Side-chain changes in a nanobody designed against a DNA polymerase V subunit

Our target is the autoproteolytic subunit of the translesion error-prone DNA polymerase V from Enterobacterales.

Here is its sequence: MSCGVMSPCAGHEDNELNLHDFVVRNRPATFFVRASGLSMVDAGINDGAILVVDRSLTAEHGSIVVALVDGEFTVKILQTFPKLMLMPSNPAFKPIPVNPDTLEIWGVVTFALNQFPHVHAR

And here is the starting nanobody, numbered sequentially along the chain: EVQLVESGGGLVQPGGSLTLSCAASGSISGIEFMAWYRQAPGKKRELVAGIRKDGKILYMDSVKGRFTISRDNAKNSVYLQMNSLRAEDTAVYYCAAVVYGESGQLYMYWGQGTLVTVSS

Co-folded model of the target and the binder:
Amino acid sequence: MSCGVMSPCAGHEDNELNLHDFVVRNRPATFFVRASGLSMVDAGINDGAILVVDRSLTAEHGSIVVALVDGEFTVKILQTFPKLMLMPSNPAFKPIPVNPDTLEIWGVVTFALNQFPHVHAR
Amino acid sequence: EVQLVESGGGLVQPGGSLTLSCAASGSISGIEFMAWYRQAPGKKRELVAGIRKDGKILYMDSVKGRFTISRDNAKNSVYLQMNSLRAEDTAVYYCAAVVYGESGQLYMYWGQGTLVTVSS
């Protein structure tokens, strides 16, 4: 058996992974943002993660979205009931109530690419 | 990068009108969103009106029917026509623009602000 992860040892020579092609499903509608902070760590989004965002997707209750709030972009979980809110995925952070007339959702997050720091023996 | 310059602020009586203008310059390949925000003393900054490249327009409730946002894509400019001004419209008004970078990043740029004072 080759391995339990994606690896050259398991595939065909011409079947290499191109990460861009893997994550970009609709190029004209795709953009990238860098996550900042810890409000989404329980959703698997670490500080500094690169997020792949698709503008063509309709955000629904439970979607991870990029939204513009008070002139700043933020990444949160959209809650459409019982109240319209932007929810963190970290209990240390507060939900953000939003006004439907001024809420700007810029797209739905489809992937997060976390980068881990180098780990060295001391 | 993009520079934004606001103009048109000033002192006006209640019920009066002003037009704010904001011109974008610099490395502009396309501006996805232009908006006016305002901040009154002791209050949080709030969106007044915004207009997307595709023509979608947003207004805060208290300005609907009184303010009109428009944009001229050829001049990379946004305008806010403010009619029926009230004392509560007194604030510093800021122009903002959102641009996608060459590698697909989002950038947001801010102007320096223009003061609107509505006073008898």

Every structure here, and every verdict on whether a mutation strengthens, weakens or maintains binding, comes from computation rather than measurement.

We begin with L58→V + Y100→R. The nanobody's framework residue L58 rests against target E104, while Y100, in CDR3, lies against target F31 and R55 and hydrogen-bonds to the latter. Predicted affinity falls. The calculation gives no reliable pose, so we have no new contacts to read. Valine may be too short, or arginine unwelcome near the target's positive R55, but we cannot separate the two effects.

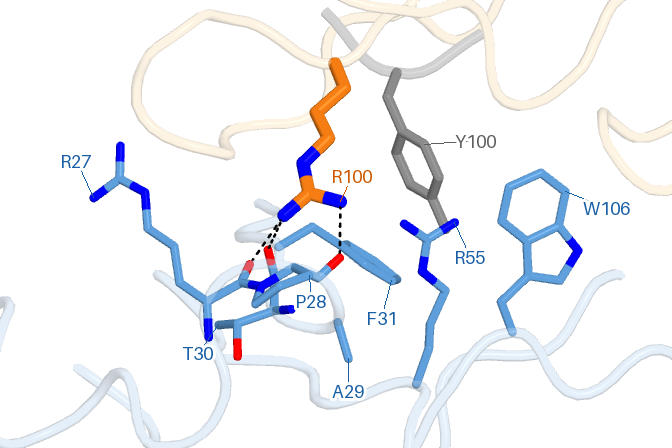
Y100→R near target R27, F31, R55 and W106, with the old side chain in gray, the new one in orange and target residues in blue. In every panel, a dashed line is a polar contact in that particular model; the discussion ignores those that don't recur across predictions.

Now take V98→W, in CDR3, where the valine touches two target rings, F73 and W106. This variant ranks lower than the starting design, which remains the current lead. Its placement on the target is uncertain, and a reasonable guess is that tryptophan overfills a space suited to valine.

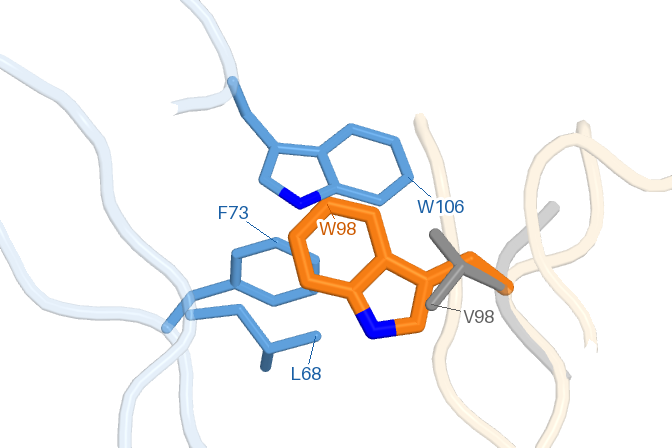
V98→W, overlaid on the earlier design's pose, with target L68, F73 and W106.

In CDR2 we have R52→F. The arginine forms a salt bridge with target E104 and leans on target W106, but it also sits near the like charge of target R55. Predicted affinity is far lower, and no dependable complex emerges. Any relief from charge repulsion seems to be outweighed by losing a long side chain with a charged tip.

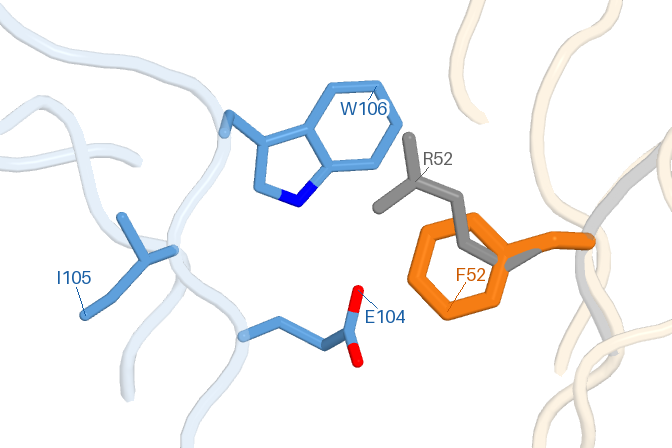
R52→F, superimposed on the earlier pose, beside target E104, I105 and W106.

What about R52→M? This puts a flexible, uncharged chain in place of the same arginine, next to target E104 and W106. The calculation strongly disfavors it and again settles on no clear arrangement. With both a ring and a flexible chain faring badly, hydrophobic contact alone is probably insufficient here.

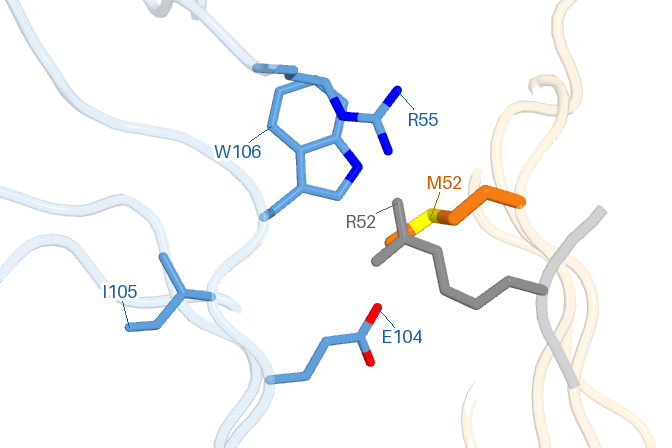
R52→M among target R55, E104, I105 and W106.

With L58→N we change only the framework leucine that lies against target E104. Predicted affinity falls sharply, leaving no trustworthy pose. Asparagine is close to leucine in size but polar, which suggests that this position supplies useful nonpolar packing, even though its partner is a glutamate.

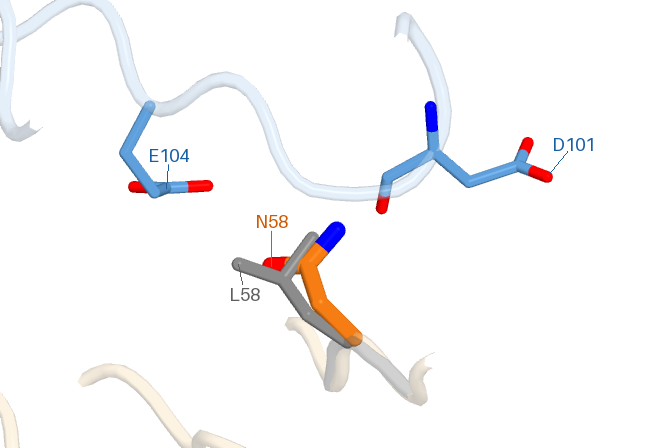
L58→N, placed on the earlier pose, near target D101 and E104.

Back in CDR3, consider M108→Y. The methionine fits against target L68, G71 and F73. The variant ranks far lower and cannot be placed with confidence. Methionine can bend to follow a surface, and a broad, rigid ring may simply lack room here.

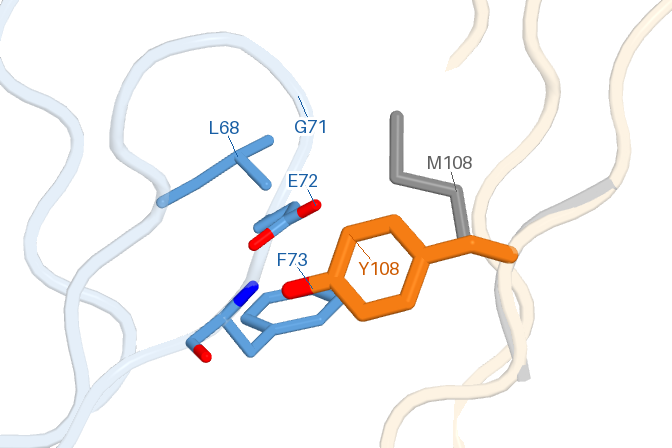
M108→Y, overlaid on the earlier pose, with target L68, G71, E72 and F73.

Two residues away is L106→K. This CDR3 leucine nestles among target F31, V33, F73 and W106. The modelled interface deteriorates badly, with no convincing binding geometry. The likely cause is the cost of taking a charged group out of water and pressing it into a hydrophobic patch.

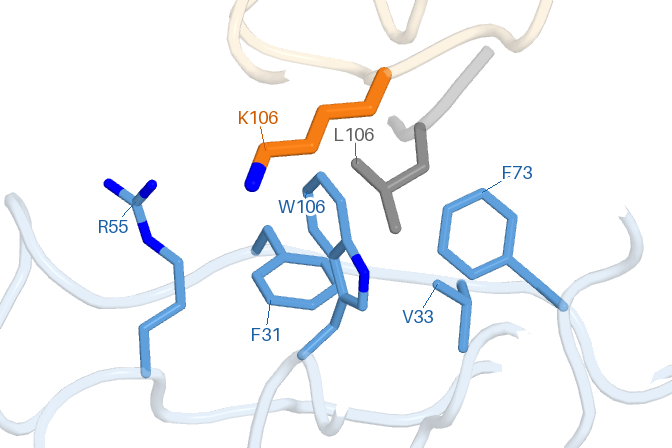
L106→K, superimposed on the earlier pose, among target F31, V33, R55, F73 and W106.

Next comes Y100→L, replacing the CDR3 tyrosine that contacts target F31 and hydrogen-bonds to target R55. Predicted affinity is essentially unchanged, and the starting design stays the current lead. Leucine keeps the contact with F31 and gives up those with R55. Apparently the ring and its hydroxyl are dispensable when another hydrophobic group covers F31.

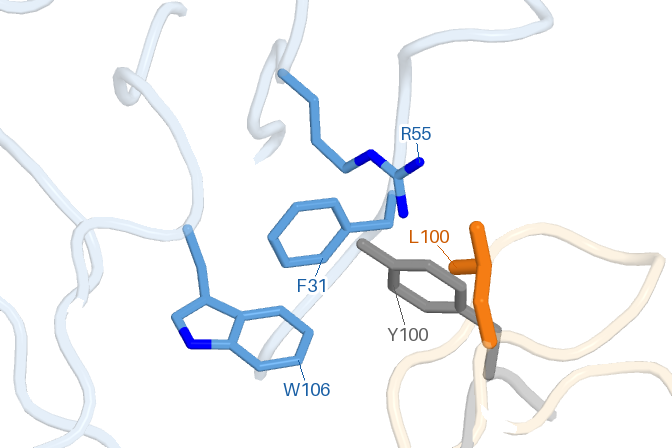
Y100→L beside target F31, R55 and W106.

We move to CDR1 for F33→Y, which adds a hydroxyl to a ring lying against target L68 and W106. Predicted affinity rises, and this variant becomes the current lead. Tyrosine retains both contacts and makes a hydrogen bond to target E104. The gain plausibly comes from reaching a polar partner without sacrificing the existing packing.

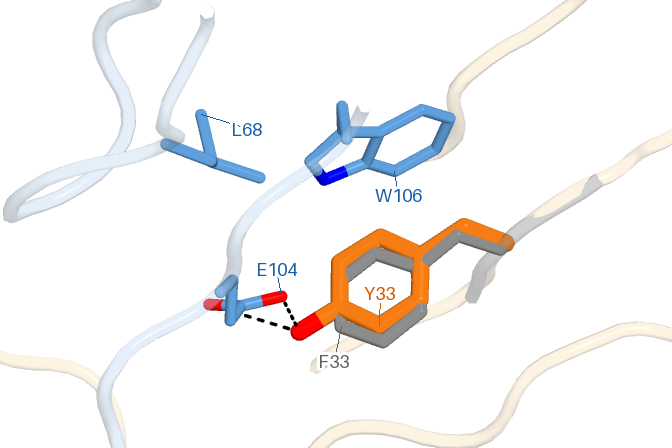
F33→Y with target L68, E104 and W106.

On that background we try Y100→R + G104→S, both in CDR3. In the current lead, Y100 touches target F31, R55 and W106, and the nanobody's G104 shares a backbone hydrogen bond with target F32. The pair is disfavored by the calculation. Arginine still meets F31 and bonds to the target backbone at R27, P28 and T30, while serine keeps the backbone bond and adds packing against F32. Elsewhere, however, the nanobody's R52 loses target W106, and its M108 loses target L68 and F73. The new hydrogen bonds may not repay that lost packing, though we cannot blame either mutation alone.

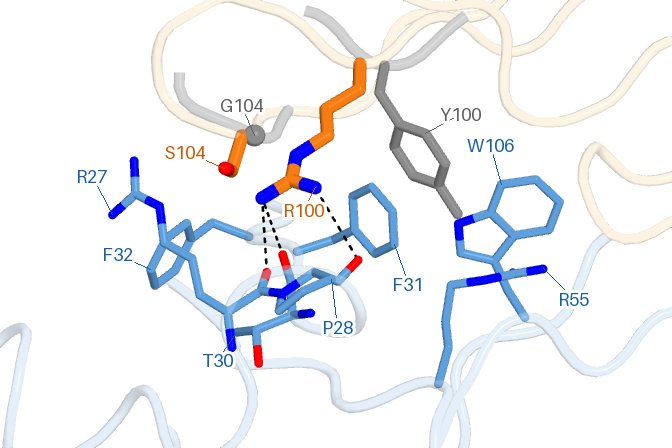
Y100→R + G104→S with target R27, P28, T30, F31, F32, R55 and W106.

Another pairing is R52→V + M108→W. In the current lead, R52 in CDR2 rests on target W106, and M108 in CDR3 on target L68, G71 and F73. Predicted affinity is much lower, and the pose is unresolved. Either mutation could be responsible, since a nonpolar residue at 52 and a ring at 108 each fare badly alone. Notice, though, that R52 lacks its salt bridge in this lead, so the contacts do not fully explain the apparent preference for arginine.

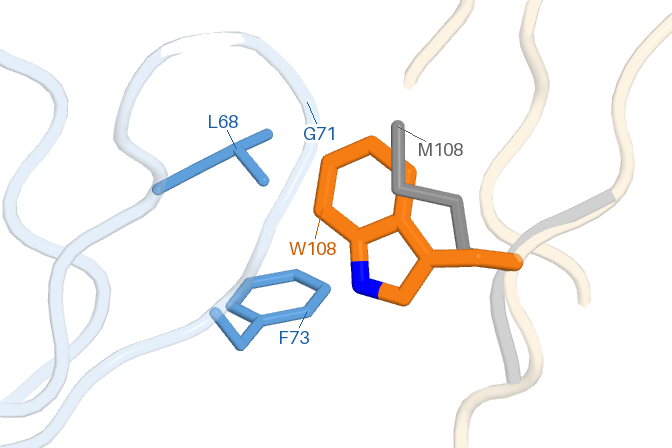
M108→W, placed on the earlier pose, beside target L68, G71 and F73.

Y100→A trims the CDR3 side chain touching target F31, R55 and W106 down to a methyl group. This variant ranks far below the current lead, with no reliable complex to inspect. Recall that leucine is tolerated here. Together, the results suggest that position 100 needs enough hydrophobic bulk to reach F31.

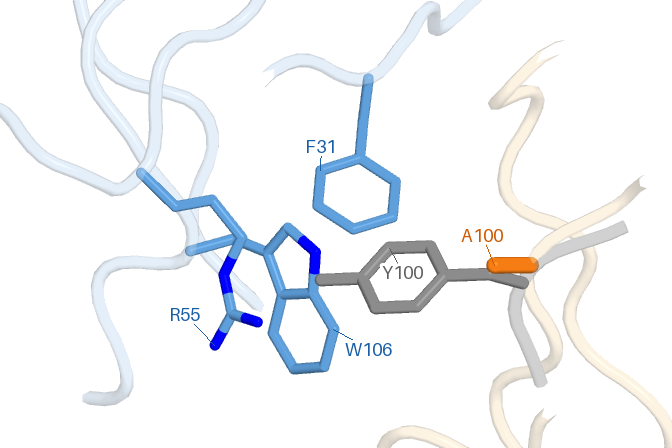
Y100→A near target F31, R55 and W106.

Now for Y33→H, in CDR1, where the tyrosine lies against target L68 and W106 and hydrogen-bonds to target E104. Predicted affinity falls steeply, and the nanobody's position becomes uncertain. Histidine can also form hydrogen bonds, but its polar ring may be a poor neighbor for those two hydrophobic side chains.

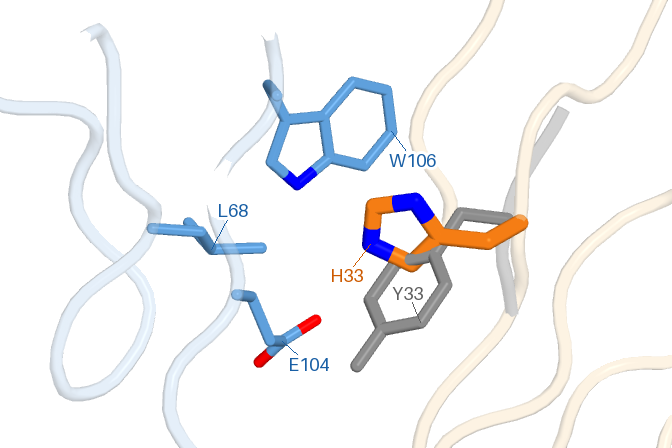
Y33→H, overlaid on the earlier pose, with target L68, E104 and W106.

Q105→W changes a CDR3 glutamine that only grazes target F32. Predicted affinity is far higher, and the current lead now carries both Y33 and W105. The tryptophan spreads across target F32, V33, R34 and I50, and the nanobody's framework L47 gains a backbone hydrogen bond to target D70. Most likely the large ring covers a surface that glutamine leaves almost unused. Compare nanobody positions 98 and 108, where the rings replace side chains that already fit against the target.

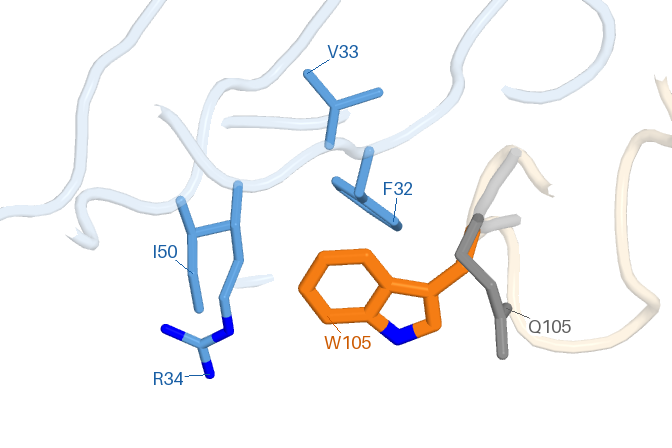
Q105→W with target F32, V33, R34 and I50.

From there we make Y33→G + Y100→F. The CDR1 tyrosine contacts target L68, E104 and W106, and the CDR3 tyrosine contacts target F31, R55 and W106, with hydrogen bonds to E104 and R55 respectively. The modelled interface deteriorates. Glycine merely brushes W106, whereas phenylalanine keeps its packing and loses the hydrogen bond. Nanobody E32 gains a salt bridge to target R55, but nanobody L47 and L106 lose their contacts with target D70 and W106 respectively. The missing ring at 33 is a plausible cause, although this pair does not isolate it. The drop is milder than with histidine, so size alone probably does not govern that position.

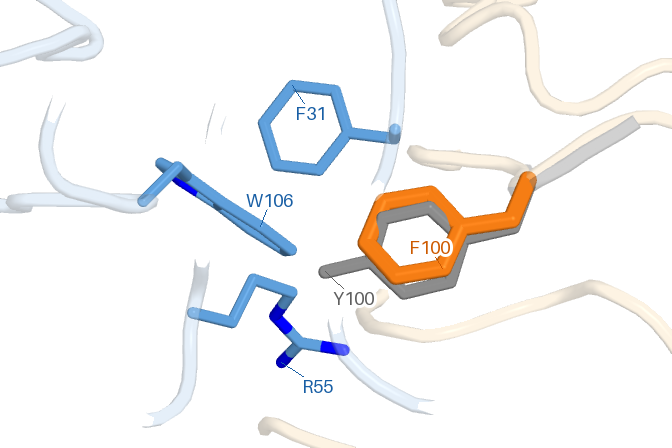
Y100→F beside target F31, R55 and W106.

Consider Y100→I + M108→Q, both in CDR3. The tyrosine touches target F31, R55 and W106, hydrogen-bonding to R55, and the methionine sits against target L68, G71 and F73. The calculation favors this variant, making it the current lead. Isoleucine stays against F31 and R55. Glutamine keeps the F73 contact and hydrogen-bonds to the backbone of G71, and nanobody E32 gains a salt bridge to target R55. Isoleucine may provide sufficient hydrophobic bulk while glutamine, slender like methionine, adds a polar link, but the credit belongs to the pair.

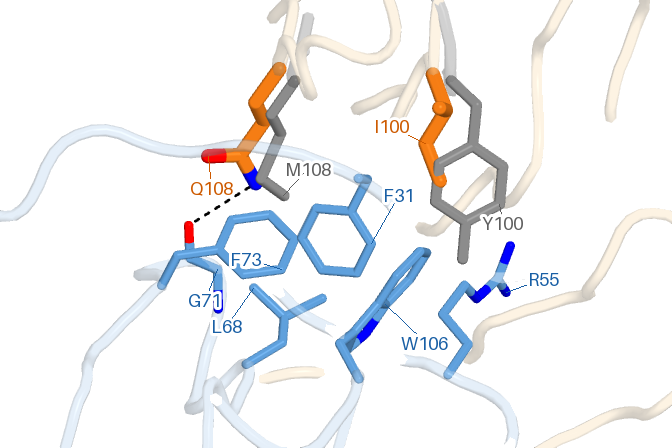
Y100→I + M108→Q with target F31, R55, L68, G71, F73 and W106.

That gives us the best design of the series, F33→Y + Y100→I + Q105→W + M108→Q. It ranks far higher than the starting nanobody, and its interface is predicted with confidence.

Here is its sequence: EVQLVESGGGLVQPGGSLTLSCAASGSISGIEYMAWYRQAPGKKRELVAGIRKDGKILYMDSVKGRFTISRDNAKNSVYLQMNSLRAEDTAVYYCAAVVIGESGWLYQYWGQGTLVTVSS

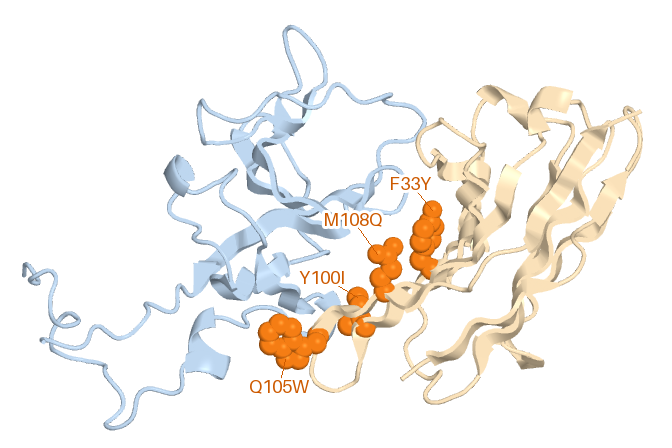
The whole final complex, with the target in pale blue, the nanobody in pale orange and the side chains that differ from the start as orange spheres.

So what does this target want from a binder? The predictions favor hydrophobic coverage of its strands, largely by CDR3. That means a compact V98 against target F73 and W106, a nonpolar L106 among target F31, V33, F73 and W106, and a broad tryptophan at 105 over target F32, V33, R34 and I50. Alongside, the backbones of nanobody G104 and L106 hydrogen-bond to the backbone of target F32. Nanobody position 100 does well with a substantial hydrophobic side chain against target F31, and it need not be aromatic.

Around that core, the predictions favor nanobody side chains that both pack and hydrogen-bond: tyrosine at 33, reaching target E104, and, at least together with I100, glutamine at 108, reaching the backbone of target G71. They also favor keeping the nanobody's R52 and L58. What they disfavor in the binder is a bulky ring at 98 or 108, lysine at 106, a nonpolar replacement at 52, asparagine at 58, histidine and probably glycine at 33, and a side chain as small as alanine at 100.